Mutating a minibinder against an excisionase-family DNA binding protein

The target was an excisionase-family DNA binding domain-containing protein from Sulfobacillus thermosulfidooxidans.

Target sequence: MANTTKDYYTVTDVAELLAISPDTVRRLLANGQMPGVKISPRIWRIPVAAFQTWLTDRGNQEGKAL

Starting binder: MSEEERLRAELDRKLAEFQRLARISVENGIPSSRIEYVYDFIRNLVAKAKTLGQLRQYIRLADAHLAKFRREIAEALAA

Backbone model:
Amino acid sequence: MANTTKDYYTVTDVAELLAISPDTVRRLLANGQMPGVKISPRIWRIPVAAFQTWLTDRGNQEGKAL
Amino acid sequence: MSEEERLRAELDRKLAEFQRLARISVENGIPSSRIEYVYDFIRNLVAKAKTLGQLRQYIRLADAHLAKFRREIAEALAA
Repeated sequence: MANTTKDYYTVTDVAELLAISPDTVRRLLANGQMPGVKISPRIWRIPVAAFQTWLTDRGNQEGKAL
Repeated sequence: MSEEERLRAELDRKLAEFQRLARISVENGIPSSRIEYVYDFIRNLVAKAKTLGQLRQYIRLADAHLAKFRREIAEALAA
């Protein structure tokens, strides 16, 4: 689909894509487990390209245990 | 059949299930755009998959979404 109009996901976007809660997404971002940029005290932005890399890397990690 | 072929066949069946749920939603006046969005997202992930670990990850992701969409459709039909 067209990816030229969106460079960042929100917490809600990622929660929807991963079928997990927004609180879980925020926890992963805060702990450094998921790539993201905090643009204000309460607002995260998740770069689309970094998110896709992170997701595929988790698949590789699962193949290696952990 | 190879493990890759088996996992890809399983993913094909799950992608078809997304399409089936989208059809059911439309037939019952339930918005299907979220199902279609997730379908396209997972289909693109599968197209770019390079390892068995990734294919297994995408199966788990698909199953989580399918379970969620089935519950949402059931709730909408019961209301």

All structures and binding changes here were computed predictions, not measurements.

1. The first variant changed Q to E at position 54 and A to V at position 64, both in binder helix 3. The starting design, which served as the baseline, had no reliable placement on the target, so neither residue had assignable contacts. The pair likely made a looser binder, according to the prediction. Placement stayed uncertain, leaving no contacts to explain why.

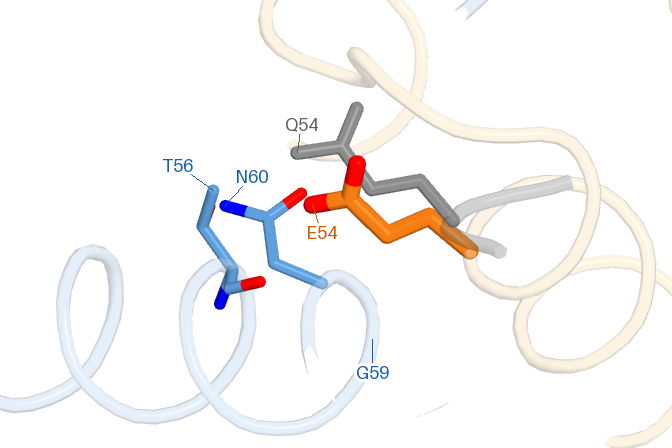
Q to E at position 54, with the old side chain gray, the new one orange, and target T56, G59 and N60 blue. Throughout, dashed lines are the polar contacts of just the one model drawn; the discussion ignores those that don't recur across predictions.

2. Back on the starting sequence, Q went to H at position 54. Following this mutation, the binder was predicted to bind about as strongly as before. Trading an amide for an imidazole did not settle it on the target, and the baseline stayed.

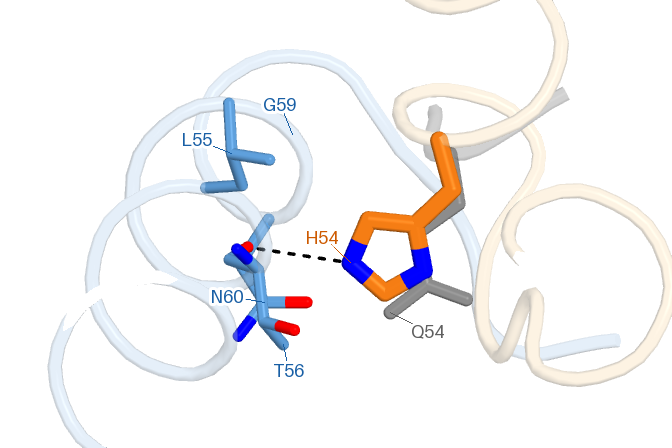
Q to H at position 54, with target L55, T56, G59 and N60.

3. Next came R to Y at position 60 and A to L at position 64, in helix 3. The computed effect was unfavorable for binding. Without a dependable complex, neither the lost charge nor the added bulk could be blamed.

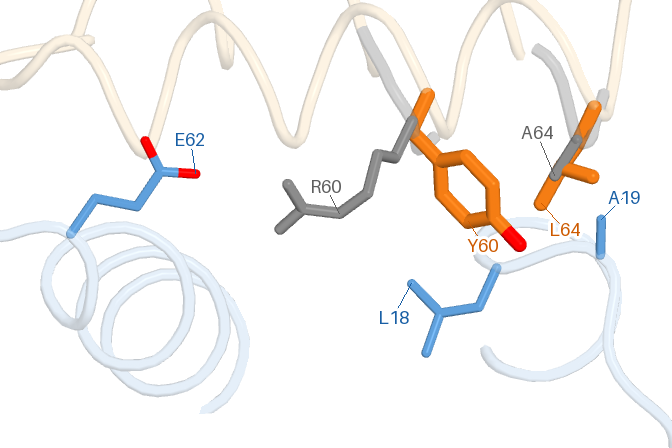
R to Y at position 60 and A to L at position 64, with target L18, A19 and E62.

4. In helix 2, F went to D at position 41 and L to A at position 45. The binder was predicted to be looser than the baseline. Removing two large hydrophobic side chains could have cost packing, though the structure was too uncertain to show it.

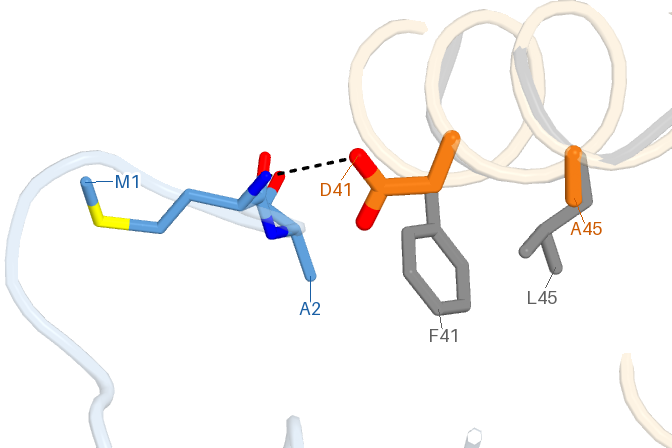
F to D at position 41 and L to A at position 45, with the old binder laid onto the new pose and target M1 and A2 drawn.

5. Also in helix 2, R went to F at position 34 and Y to L at position 37. After these mutations, the binder was expected to bind more weakly. The greasier surface produced no well-defined binding mode.

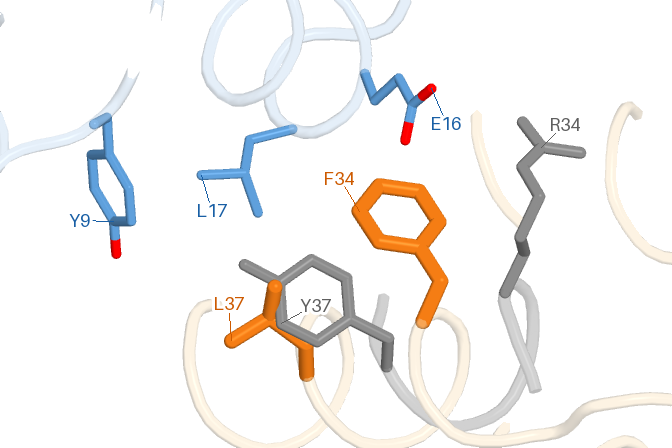
R to F at position 34 and Y to L at position 37, with target Y9, E16 and L17.

6. R to Q at position 34 was tried alone. Its predicted effect on binding was unfavorable. Contacts remained unresolved, but both replacements so far had removed a positive charge, hinting that it mattered.

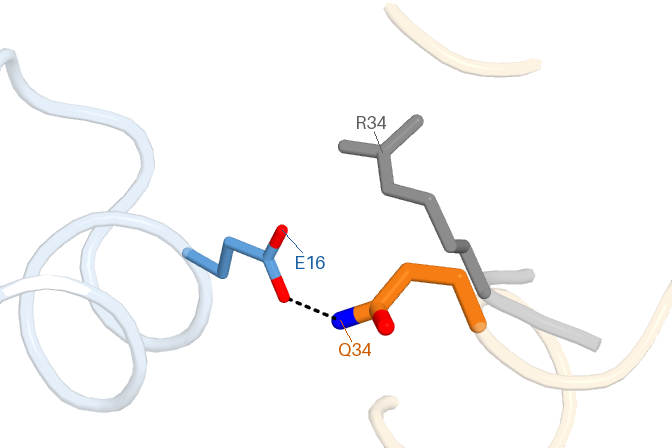
R to Q at position 34, with target E16.

7. L to M at position 61 swapped a branched side chain in helix 3 for a longer, flexible one. This likely loosened the modelled binding. Neither version docked convincingly, so the cause stayed open.

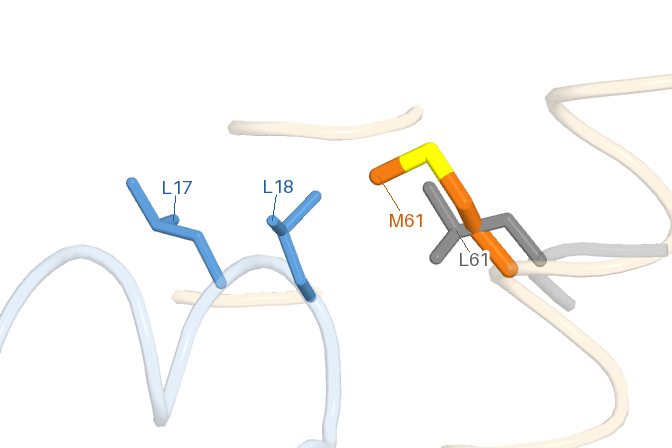
L to M at position 61, with target L17 and L18.

8. Still on the starting sequence, K went to Q at position 48 in helix 2, and H to N at position 65 in helix 3. Following these mutations, the binder was predicted to bind far more strongly, and it became the baseline. It now sat in a definite place, with its N65 hydrogen bonded to the backbone of target L17, while Q48 made no consistent target contact. That suggested the asparagine mattered more, although neither mutation was tested alone.

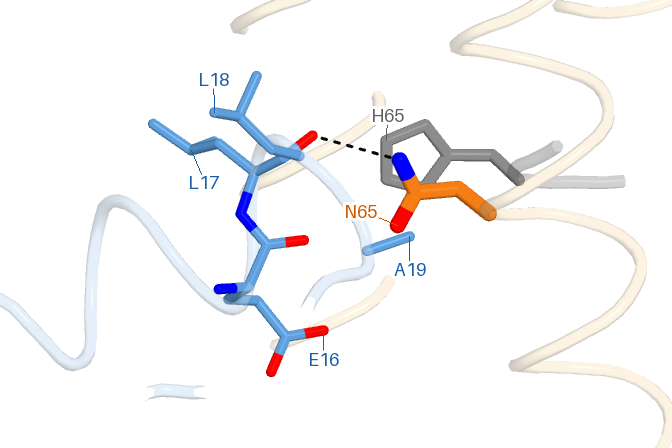
H to N at position 65, with target E16, L17, L18 and A19.

9. Y to F at position 37 removed the hydroxyl from a helix 2 residue that hydrogen bonded to target D13 and leaned on target L17. The computed effect was favorable for binding, and the mutation was kept. F37 lay against target Y9, D13, E16 and L17, so broader ring packing apparently outweighed the hydrogen bond. Elsewhere, binder L45 gained contact with target Q52, and binder T51 lost its hydrogen bond to target N60.

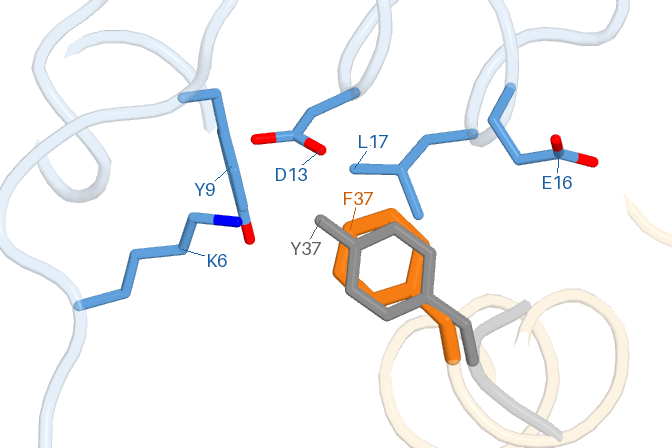
Y to F at position 37, with target K6, Y9, D13, E16 and L17.

10. R to M at position 34 replaced an arginine that rested against target E16 and formed a salt bridge with it. The prediction was a far looser binder than the baseline, with no reliable placement. Methionine has length but no charge to pair with glutamate, an explanation that also fitted the earlier F and Q.

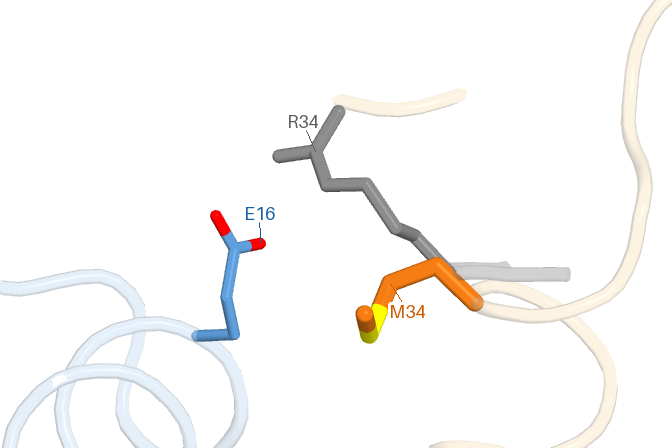
R to M at position 34, with target E16.

11. This variant combined E to K at position 4, in helix 1, with N to Y at position 65. Binder E4 had touched target L66, and N65 had bonded to the target L17 backbone. Afterward, the binder was expected to bind far more weakly, and its position became uncertain. Tyrosine probably could not reproduce the short amide's hydrogen bond, but the charge reversal may also have contributed.

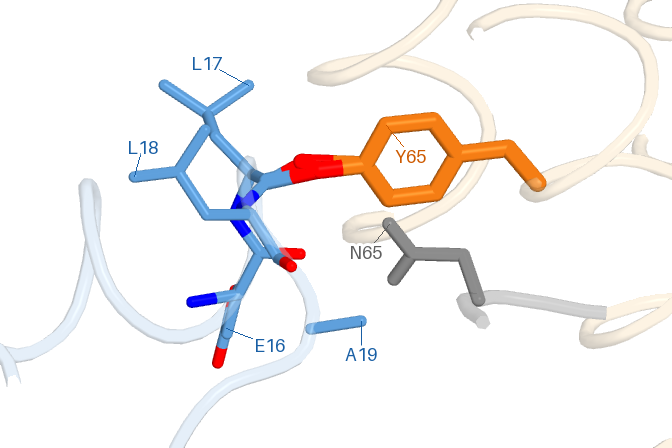
N to Y at position 65, with target E16, L17, L18 and A19.

12. Q to L at position 54 replaced a residue that touched target G59 and hydrogen bonded to target N60 and the T56 backbone. The predicted effect was strongly unfavorable, and no clear docking remained. Leucine's side chain cannot form those bonds, which suggested that this site suited an amide able to both donate and accept them.

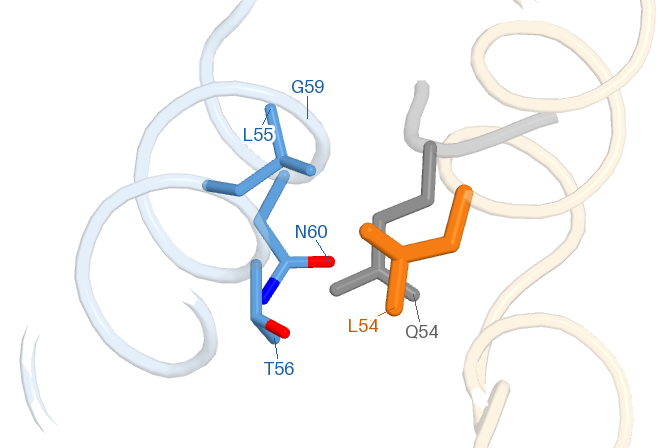
Q to L at position 54, with target L55, T56, G59 and N60.

13. In helix 3, Q went to L at position 57 and L to I at position 61. Q57 had contacted target L55 and hydrogen bonded to its backbone, while L61 had touched target L18. Together they made a tighter binder in the prediction, and both were carried forward. L57 nestled against target L55, R58 and G59, and I61 reached target L55 as well as L18. Binder T51 regained its bond to target N60, while binder L45 lost contact with target Q52. Better hydrophobic coverage of target L55 was a plausible reason, though the credit could not be divided.

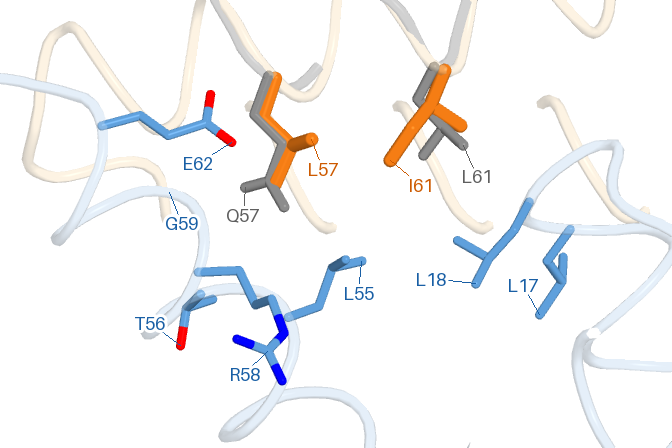
Q to L at position 57 and L to I at position 61, with target residues including L18, L55, R58 and G59.

14. F went to L at position 41, along with Y to I at position 58 in helix 3. F41 had sat against target L17, F51 and L55, whereas Y58 had only grazed target T56. Following these mutations, predicted binding was far weaker, and the complex lost its definition. The missing F41 ring seemed the likelier cause, consistent with variant 4, but position 41 was never changed alone.

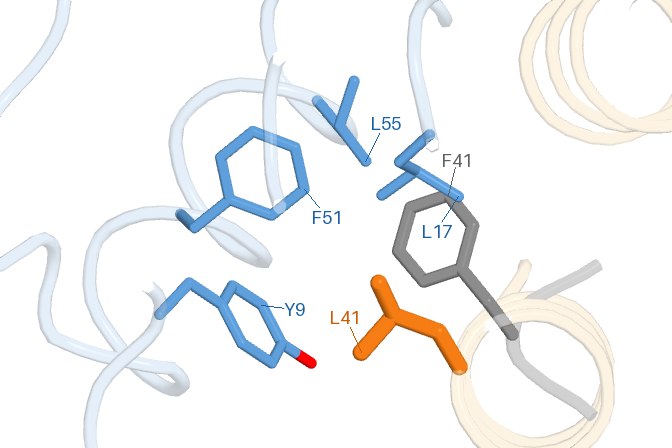
F to L at position 41, with target Y9, L17, F51 and L55.

15. A to K at position 64 lengthened a side chain that had just brushed target A19. The computed effect was roughly neutral for binding, so the baseline kept alanine. The lysine lay against target A19 and hydrogen bonded to its backbone, a gain perhaps offset by the cost of ordering a flexible, well-solvated side chain.

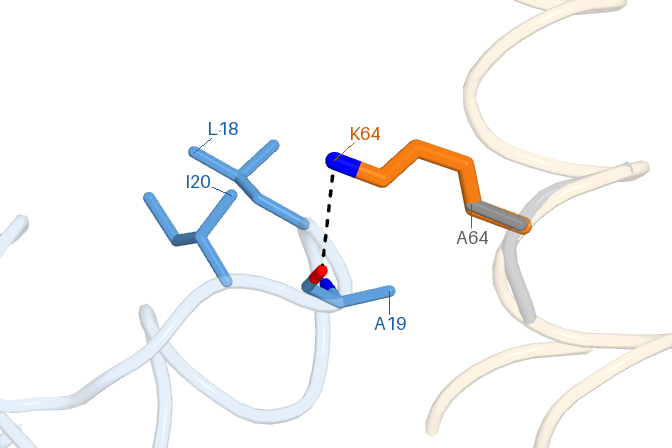
A to K at position 64, with target L18, A19 and I20.

16. T went to I at position 51, in a binder loop, and I to V at position 61. T51 had hydrogen bonded to target N60 and touched target K64 and A65, while I61 had spanned target L18 and L55. The pair was predicted to loosen binding and was dropped. I51 merely rested on target N60, and V61 scarcely reached target L17. The missing hydroxyl, the shorter hydrophobic side chain, or both could have been responsible.

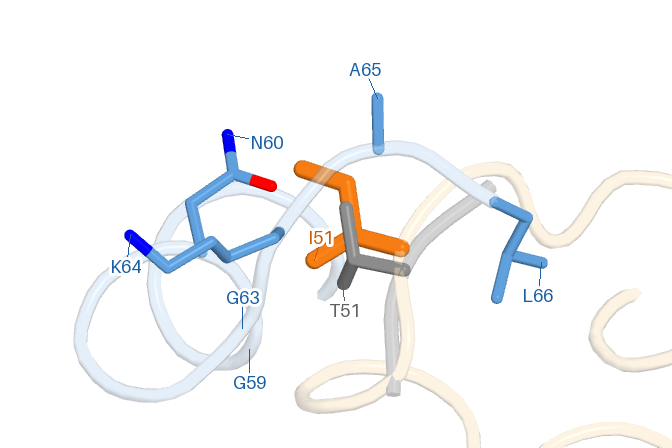
T to I at position 51, with target residues including N60, K64 and A65.

The best design overall was variant 13, predicted to bind far better than the start. It carried Y to F at position 37, K to Q at position 48, Q to L at position 57, L to I at position 61 and H to N at position 65.

Final binder: MSEEERLRAELDRKLAEFQRLARISVENGIPSSRIEFVYDFIRNLVAQAKTLGQLRLYIRIADANLAKFRREIAEALAA

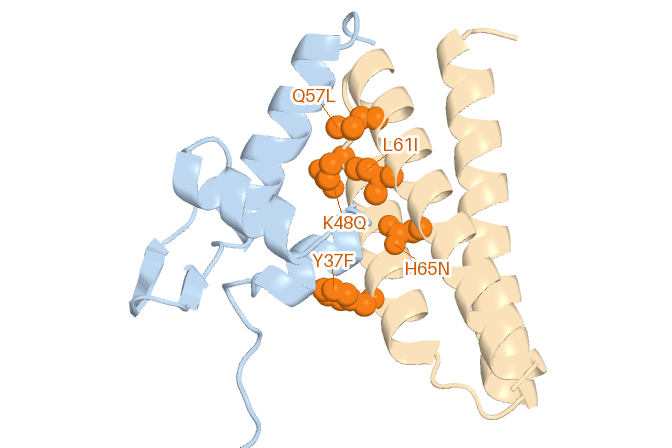
The final complex, with the target pale blue, the binder pale orange and side chains that differ from the start as orange spheres.

For this target, the predictions favored a hydrophobic center. Phenylalanines at binder positions 37 and 41 covered target L17 and nearby residues, while leucine at 57 and isoleucine at 61 met target L55. Binder V38 and L45 added to that patch.

Around it, the predictions favored specific polar partners on the binder: arginine at 34 for target E16, asparagine at 65 for the target L17 backbone, glutamine at 54 for target T56 and N60, and threonine at 51 for target N60. The final model also paired binder R60 with target E62, binder K68 with target E16, and the backbones of binder K50 and L52 with those of target L66 and K64, though no variant isolated these contacts.

The predictions argued against making positions 34 or 54 hydrophobic. Less certainly, since the mutations came in pairs, they disfavored shrinking 41 or 61, removing the hydroxyl at 51, or placing a ring at 65. Hydrogen bonds were not equally valuable: designs improved while giving them up at 37 and 57, and adding one at 64 brought no clear predicted gain.